Scientist: The target is a bacterial immunity protein: MSEANFANKVERAFVQLIEERAESRFKKGEFAAKLWPEMSPKAAASRWTSIRTKASNTGKPQSVSVADAQRMAEVIGKELSYLLAVAAERASGQK

The starting binder is a nanobody: QVQLQESGGGLVQAGGSLRLSCAASGNISKIKSMGWYRQAPGKEREFVAAILRRGFTAYADSVKGRFTISRDNAKNTVYLQMNSLKPEDTAVYYCASLEEEYWGQGTQVTVSS

Co-folded model of the target and the binder:
């Protein structure tokens, strides 16, 4: 398995972790609106969907920038370093 | 059944050091990674540090450069070396599994000015 495959697994595990934590705290659409308050609610929801699943123009999940990861951590109320540690550990257990 | 037992807490002057220990026992195969958390009076419990199965470490921003987490696999024990302690570090320190499934009872750390 290539190094790129593990890096992708870490990113996907991080996004999944964020989704789990957000679903326990926020109503549909509310989390994305808090992540990007300057965007319309529709645009914010679309951006979150592209990260969660896939972007329509590429057919692949949109990458998570460091800035967006930090915003997600702040809205979730956890240290980014903690969330990344959990994501890395989960990714290590995947095949 | 997993048991986590903290030790090493106490009273220390600002600028001082303490070393916390967390011994794990019981069905320890269920523990993949370990961490330290703390709770100050009137505040929510917060993440401090973690050590992963592969030996990678993570730290909260407030403790980076001052605290070091380490592990002795032979003893099933995780350590938190706390240096350059500040009054703001006063809290009950908890050992826990990384995803917060198993917790110790906590050990008090008090840093006087």
């Amino acid at each position: 398995m290539s190094e790129a495959n593990f890096a992708n697994k870490v990113e996907r595990a991080f996004v999944q972790l964020i989704e789990e934590r957000a679903e326990s705290r926020f109503k549909k659409g509310e989390f994305a609106a808090k992540l990007w308050p300057e965007m319309s609610p529709k645009a914010a929801a679309s951006r979150w969907t592209s990260i969660r699943t896939k972007a329509s123009n590429t057919g692949k999940p949109q990458s998570v920038s460091v800035a967006d990861a930090q915003r997600m951590a702040e809205v979730i109320g956890k240290e980014l370093s903690y969330l990344l540690a959990v994501a890395a550990e989960r990714a290590s257990g995947q095949k | 059944q997993v048991q986590l037992q903290e030790s090493g807490g106490g009273l220390v002057q600002a600028g001082g050091s303490l070393r916390l220990s967390c011994a794990a026992s019981g069905n320890i195969s269920k523990i993949k990674s370990m961490g330290w958390y703390r709770q100050a009076p009137g505040k929510e419990r917060e993440f401090v540090a973690a050590i992963l199965r592969r030996g990678f470490t993570a730290y909260a921003d407030s403790v980076k450069g001052r605290f070091t987490i380490s592990r002795d696999n032979a003893k099933n024990t995780v350590y938190l070396q706390m240096n350059s302690l500040k009054p703001e570090d006063t809290a009950v320190y908890y050992c826990a599994s990384l995803e917060e499934e198993y917790w110790g009872q906590g050990t008090q750390v008090t840093v006087s000015s």

With residues numbered sequentially along each chain, where is the site?

Colleague: It is mostly helical, comprising the target's Phe6, Ser81, Tyr82, Leu84, Ala85, Val86, Ala88, Glu89, Arg90 and Ser92, plus loop residues Lys78 and Glu79. All structures and binding effects here come from computation, not measurement. The starting nanobody, our first reference, has no reliable placement on the target.

Scientist: What does Lys32→Asn do in the binder's CDR1?

Colleague: Predicted stability is essentially unchanged. The neutral Asn32 rests against the target's Glu89, but this brings no clear gain, and the reference stays.

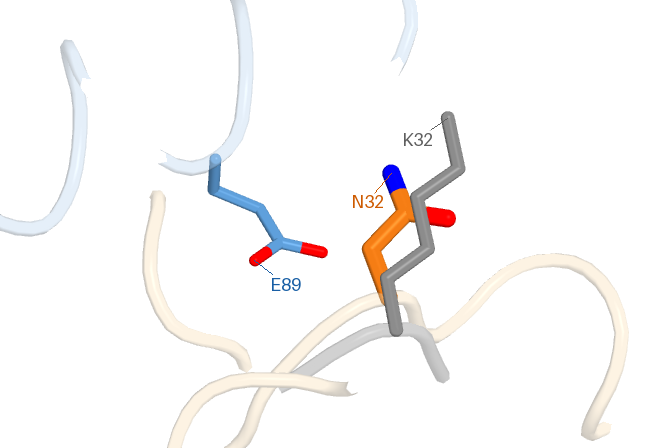
Lys32→Asn beside target Glu89, with the old side chain gray, the new one orange and target residues blue. Only one of the repeated predictions is pictured each time, with dashes for its possible hydrogen bonds; the text follows the consensus of the predictions, so the two can differ.

Scientist: And Lys32→Arg, which keeps the positive charge?

Colleague: It is predicted neither to stabilize nor to destabilize the complex. Arg32 only grazes the target's Glu89 and Gly93, and is not kept.

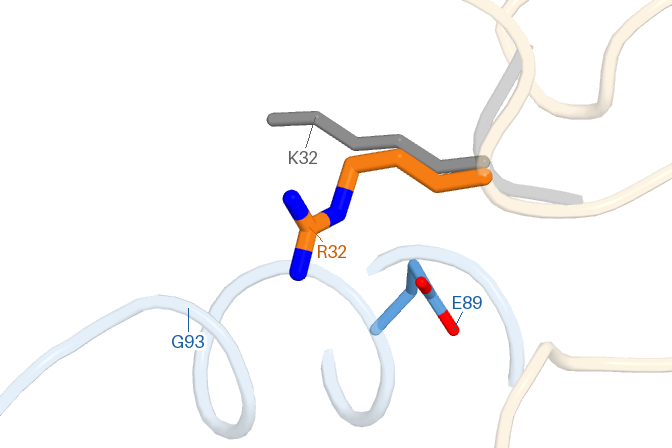
Lys32→Arg with target Glu89 and Gly93.

Scientist: What about Ser33→Arg in CDR1 with Ala58→Val in CDR2?

Colleague: The pair is predicted to destabilize the complex. Both add bulk, but neither variant nor reference docks convincingly, so contacts offer no explanation.

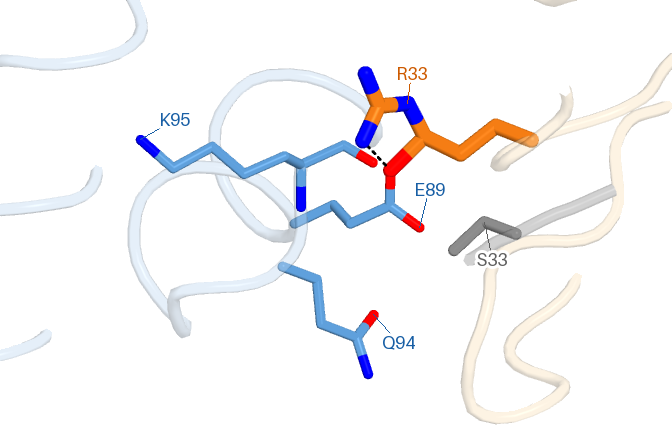
Ser33→Arg with target Glu89, Gln94 and Lys95.

Scientist: How does Leu98→Tyr in CDR3 fare?

Colleague: The prediction is a less stable complex. The placement remains uncertain, though this single mutation suggests that position 98 prefers leucine to a larger, more polar ring.

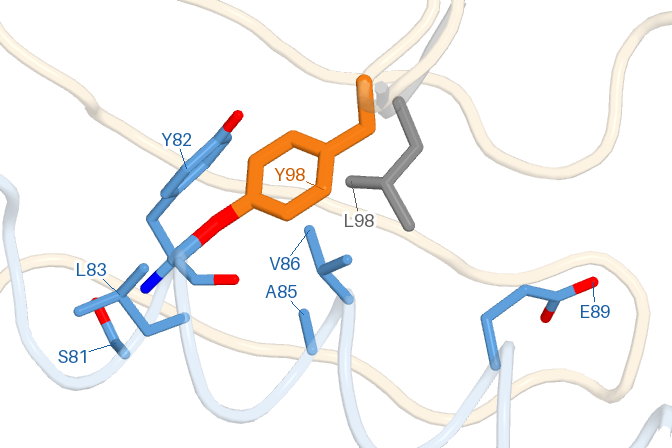
Leu98→Tyr with target Ser81, Tyr82, Leu83, Ala85, Val86 and Glu89.

Scientist: Suppose Ser33→Arg comes with Leu52→Trp in CDR2?

Colleague: That is also predicted to destabilize the complex, again without a trustworthy pose. Both variants with Arg33 lose ground, but neither isolates it.

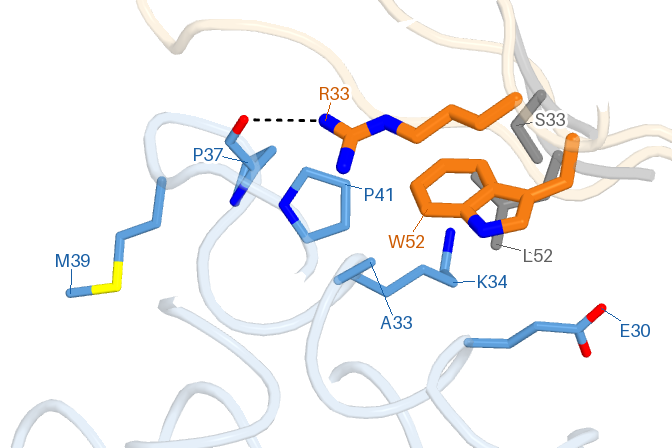
Leu52→Trp and Ser33→Arg, with the old binder laid onto the new pose near target Glu30, Ala33, Lys34, Pro37, Met39 and Pro41.

Scientist: What happens with Arg53→Ser in CDR2?

Colleague: It is predicted to stabilize the complex, and becomes the reference. The nanobody now has a defined pose, with Ser53 hydrogen-bonding to the target's Glu89 in two ways, one involving backbone. Arginine might seem the natural partner for glutamate, but a short hydroxyl side chain may let the loop settle closer.

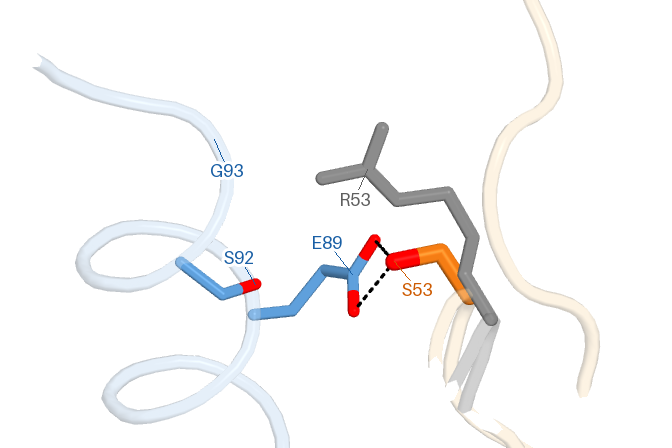
Arg53→Ser with target Glu89, Ser92 and Gly93.

Scientist: From there, what about Ser33→Tyr, Tyr59→Trp in CDR2 and Glu100→Gly in CDR3?

Colleague: They are predicted to destabilize the complex severely. In the reference, Ser33 sits against the target's Glu89, Tyr59 makes a backbone hydrogen bond to its Ser81, and Glu100 forms a salt bridge with its Lys78. The variant has no dependable pose. Crowding and loss of the charge pair are both plausible causes.

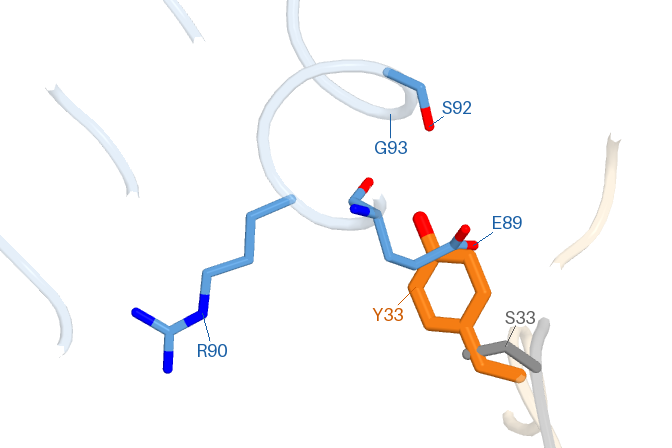
Ser33→Tyr, with the variant laid onto the earlier pose near target Glu89, Arg90, Ser92 and Gly93.

Scientist: And Ser53→Ala, Arg54→Gly and Glu100→Asn together?

Colleague: A destabilized complex is predicted, and the placement becomes uncertain. Alanine lacks the hydroxyl for bonding to the target's Glu89, glycine removes the side chain that lay against its Ser92, and asparagine cannot form a salt bridge with its Lys78. Their individual costs are unknown.

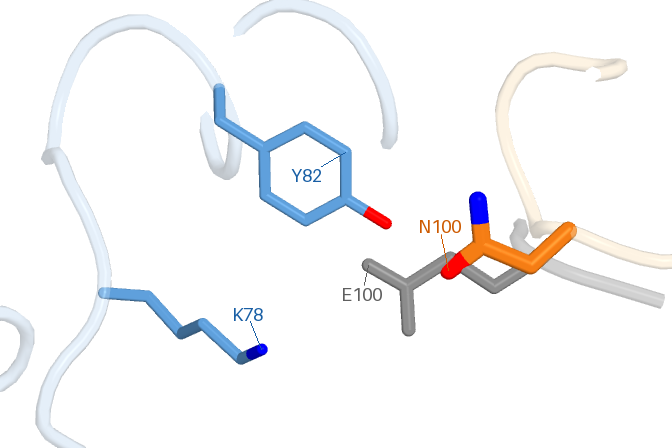
Glu100→Asn with target Lys78 and Tyr82.

Scientist: What comes of Ile28→Thr in CDR1, with Arg54→Asn and Phe56→Met in CDR2?

Colleague: This set is predicted to stabilize the complex, and all three carry forward. Position 54 gives up its packing on the target's Ser92, so that contact appears dispensable. Positions 28 and 56 have no persistent target contact before or after, leaving the gain unexplained.

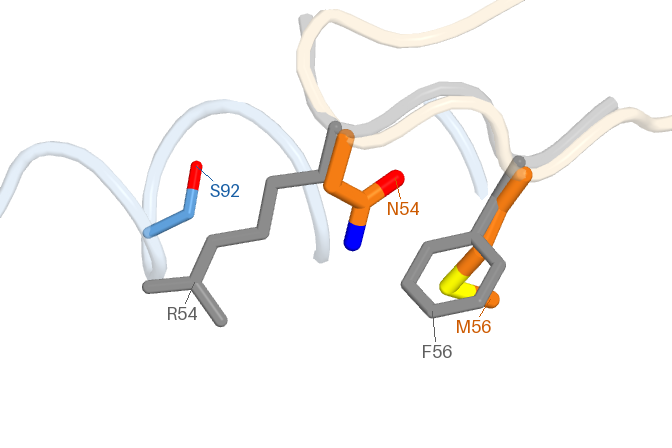
Arg54→Asn and Phe56→Met with target Ser92.

Scientist: How about Ser33→Ala with Glu101→Lys in CDR3?

Colleague: The complex is predicted to be more stable, making this the new reference. Ala33 lies against the target's Glu89 just as serine did, so the hydroxyl seems unnecessary. Position 101 reverses its charge without a lasting target contact in either form. The contacts don't reveal which mutation helps.

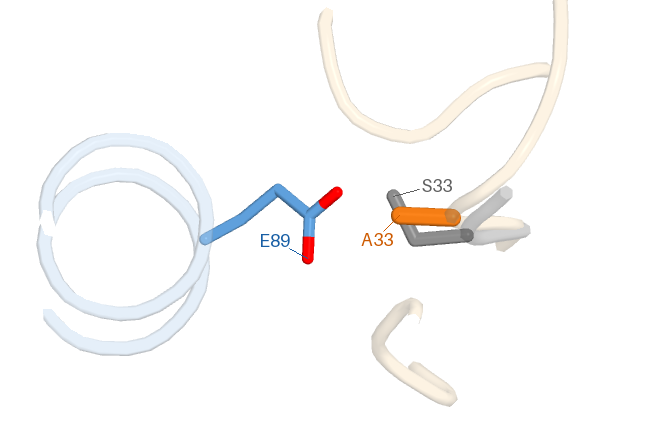
Ser33→Ala with target Glu89.

Scientist: What of Lys30→Leu and Ile31→Val in CDR1, plus Leu52→Ile?

Colleague: Together they are predicted to stabilize the complex, and the reference takes all three. Positions 30 and 31 still make no regular target contact. Leu52 covered the target's Ala85 and Ala88, while Ile52 also reaches Glu89, perhaps because branching nearer the backbone suits this shallow surface.

Elsewhere, the binder's Ala58 gains packing on target Ser81, and its Ala60 on Glu79. Its Phe47 trades Ser81 for Glu79, and its Glu46 no longer sits close to that like-charged residue. The benefit may come from this broader adjustment and cannot be assigned to Ile52 alone.

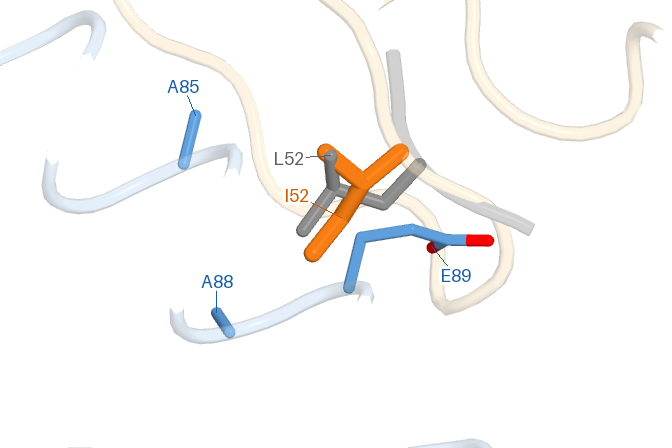
Leu52→Ile with target Ala85, Ala88 and Glu89.

Scientist: What if Ala50→Tyr in CDR2 accompanies a reversal, Ile52→Leu?

Colleague: The predicted effect is destabilizing. Tyr50 presses on the target's Ala85, which alanine only brushed, but Leu52 keeps just Ala85, losing Ala88 and Glu89. In the binder's framework, Tyr37 and Phe47 both leave target Tyr82, and Phe47 also leaves Glu79. The binder's Lys101 moves near the like-charged target Arg90. One added contact may come at the cost of the wider fit.

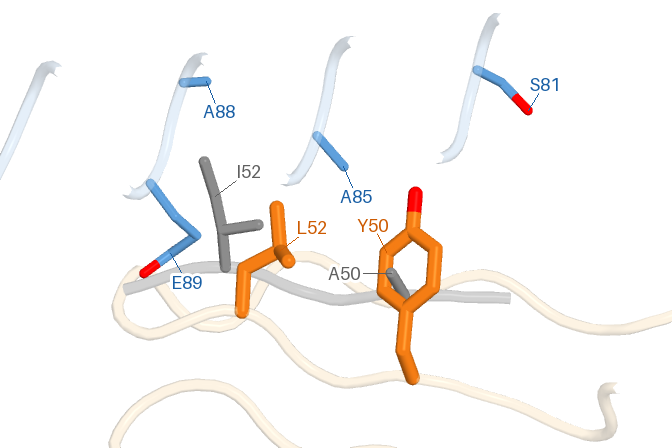
Ile52→Leu and Ala50→Tyr with target Ser81, Ala85, Ala88 and Glu89.

Scientist: And Ala58→Ser with Leu98→Phe?

Colleague: Predicted stability falls sharply, and no convincing pose remains. In the reference, Ala58 rests on the target's Ser81, while Leu98 nestles among its Tyr82, Ala85, Val86 and Glu89 and makes a backbone hydrogen bond to Tyr82. A rigid ring may fit there poorly, consistent with the earlier tyrosine, although Ser58 could contribute.

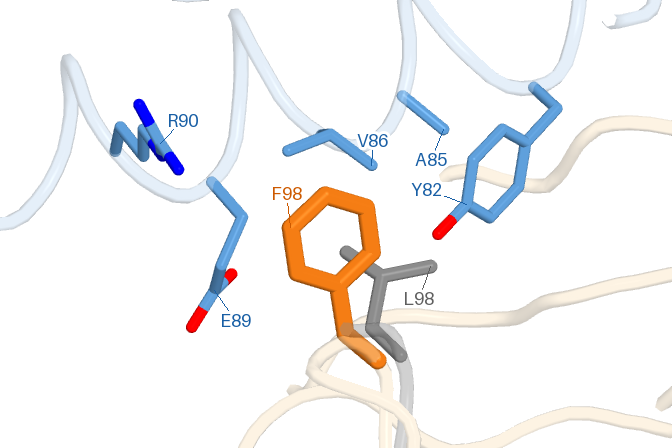
Leu98→Phe, with the variant laid onto the earlier pose near target Tyr82, Ala85, Val86, Glu89 and Arg90.

Scientist: How does Ala50→Thr with Ser53→Arg turn out?

Colleague: It is predicted to destabilize the complex. Thr50, like alanine, only skims the target's Ala85. Arg53 keeps the backbone hydrogen bond to Glu89 and replaces serine's other bond with packing and a salt bridge, but the binder's Tyr37 loses target Tyr82. Either mutation could be responsible, and a new salt bridge evidently doesn't guarantee a better design.

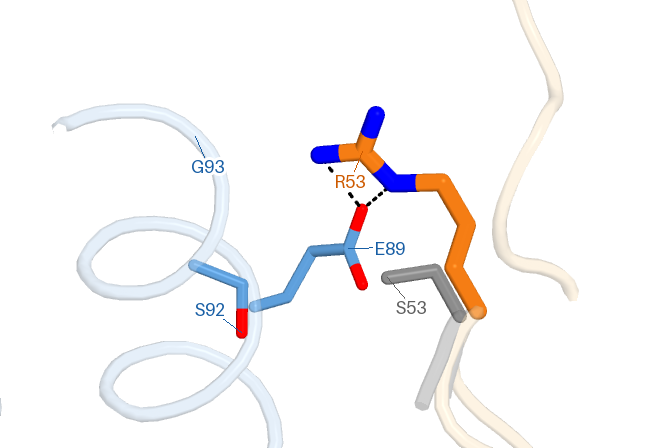
Ser53→Arg with target Glu89, Ser92 and Gly93.

Scientist: What does Ile52→Pro do alone?

Colleague: It is predicted to destabilize the complex greatly. Pro52 retains the target's Ala85 but loses Ala88 and Glu89, and the binder's Tyr37 again separates from target Tyr82. Proline has less reach and constrains the backbone, which probably distorts this part of CDR2.

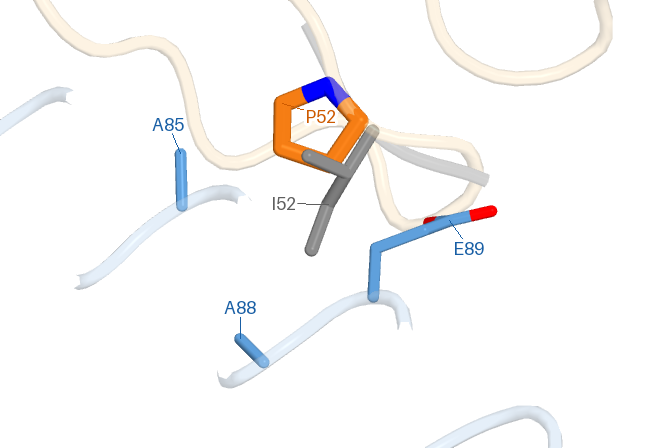
Ile52→Pro with target Ala85, Ala88 and Glu89.

Scientist: What about Ala33→Asn, Ile52→Gln and Leu98→Val?

Colleague: A large destabilization is predicted, with no reliable placement. Asparagine adds polar bulk where Ala33 met the target's Glu89, glutamine puts an amide where Ile52 covered two target alanines, and valine may be too short to span Leu98's contacts. Any of these could contribute.

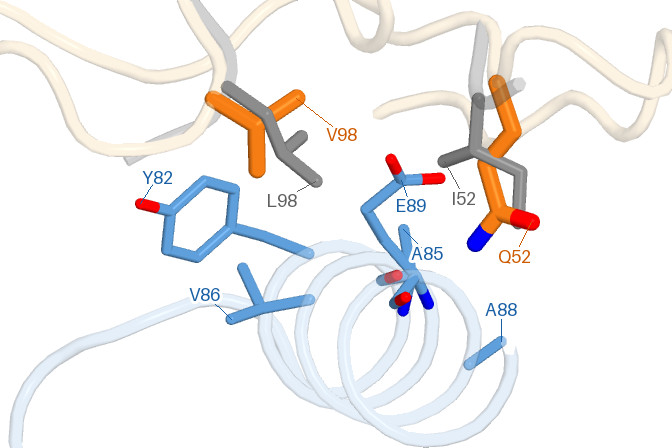
Leu98→Val and Ile52→Gln, with the variant laid onto the earlier pose near target Tyr82, Ala85, Val86, Ala88 and Glu89.

Scientist: And Ala33→Leu, Asn54→Trp and Leu98→Phe?

Colleague: These are predicted to leave the complex far less stable, without a clear pose. All three enlarge a side chain: Ala33 lay against the target's Glu89, Asn54 only lightly met its Phe6 and Ser92, and Leu98 sat along its helix. Crowding is a reasonable inference, though no one mutation can be blamed.

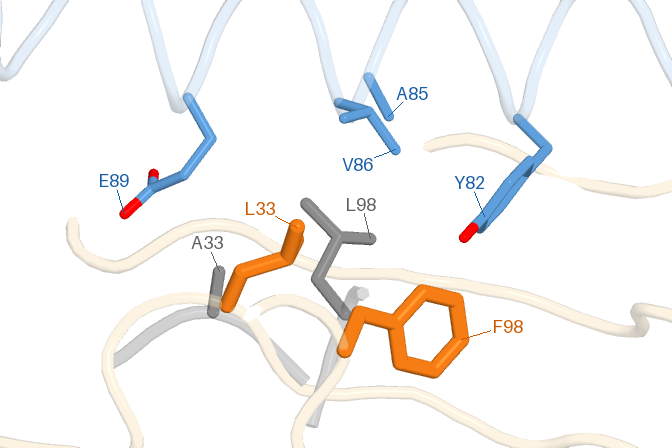
Leu98→Phe and Ala33→Leu, with the variant laid onto the earlier pose near target Tyr82, Ala85, Val86 and Glu89.

Scientist: Which design is best overall?

Colleague: The reference carrying Ile28→Thr, Lys30→Leu, Ile31→Val, Ser33→Ala, Leu52→Ile, Arg53→Ser, Arg54→Asn, Phe56→Met and Glu101→Lys. It is predicted to form a much more stable complex than the start, with moderate confidence in the interface.

Its sequence is: QVQLQESGGGLVQAGGSLRLSCAASGNTSLVKAMGWYRQAPGKEREFVAAIISNGMTAYADSVKGRFTISRDNAKNTVYLQMNSLKPEDTAVYYCASLEEKYWGQGTQVTVSS

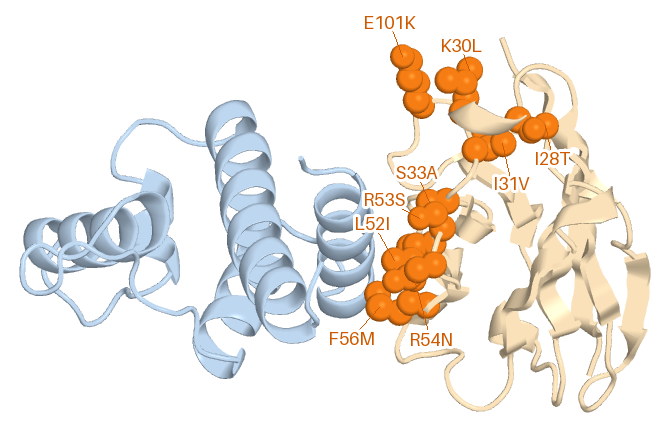
The whole final complex, with the target pale blue, the binder pale orange and side chains that differ from the start as orange spheres.

Scientist: So what does this target want from a binder?

Colleague: The predictions favor nonpolar side chains of moderate size along its helix. The binder's Leu98 covers target Tyr82, Ala85, Val86 and Glu89, its Ile52 covers Ala85, Ala88 and Glu89, and its Met56 adds packing on Ala88. Around the target's Glu89, they favor small residues: serine at binder position 53 for hydrogen bonding, and alanine or serine at 33.

The modelled interface also uses the binder's aromatic Tyr37 and Phe47 against target Tyr82, and its Ala58 and Tyr59 at Ser81. Acidic CDR3 residues meet the target's positive charges, Glu99 pairing with Arg90 and Glu100 with Lys78. The binder's Asp61 remains near target Glu79, a possible repulsion that no variant tests.

The clearest things to avoid, according to the predictions, are proline at binder position 52, tyrosine at 98 and arginine at 53. Larger residues at 33 or 50, other replacements of Leu98 and loss of Glu100 also look unfavorable, though they appear only alongside other mutations.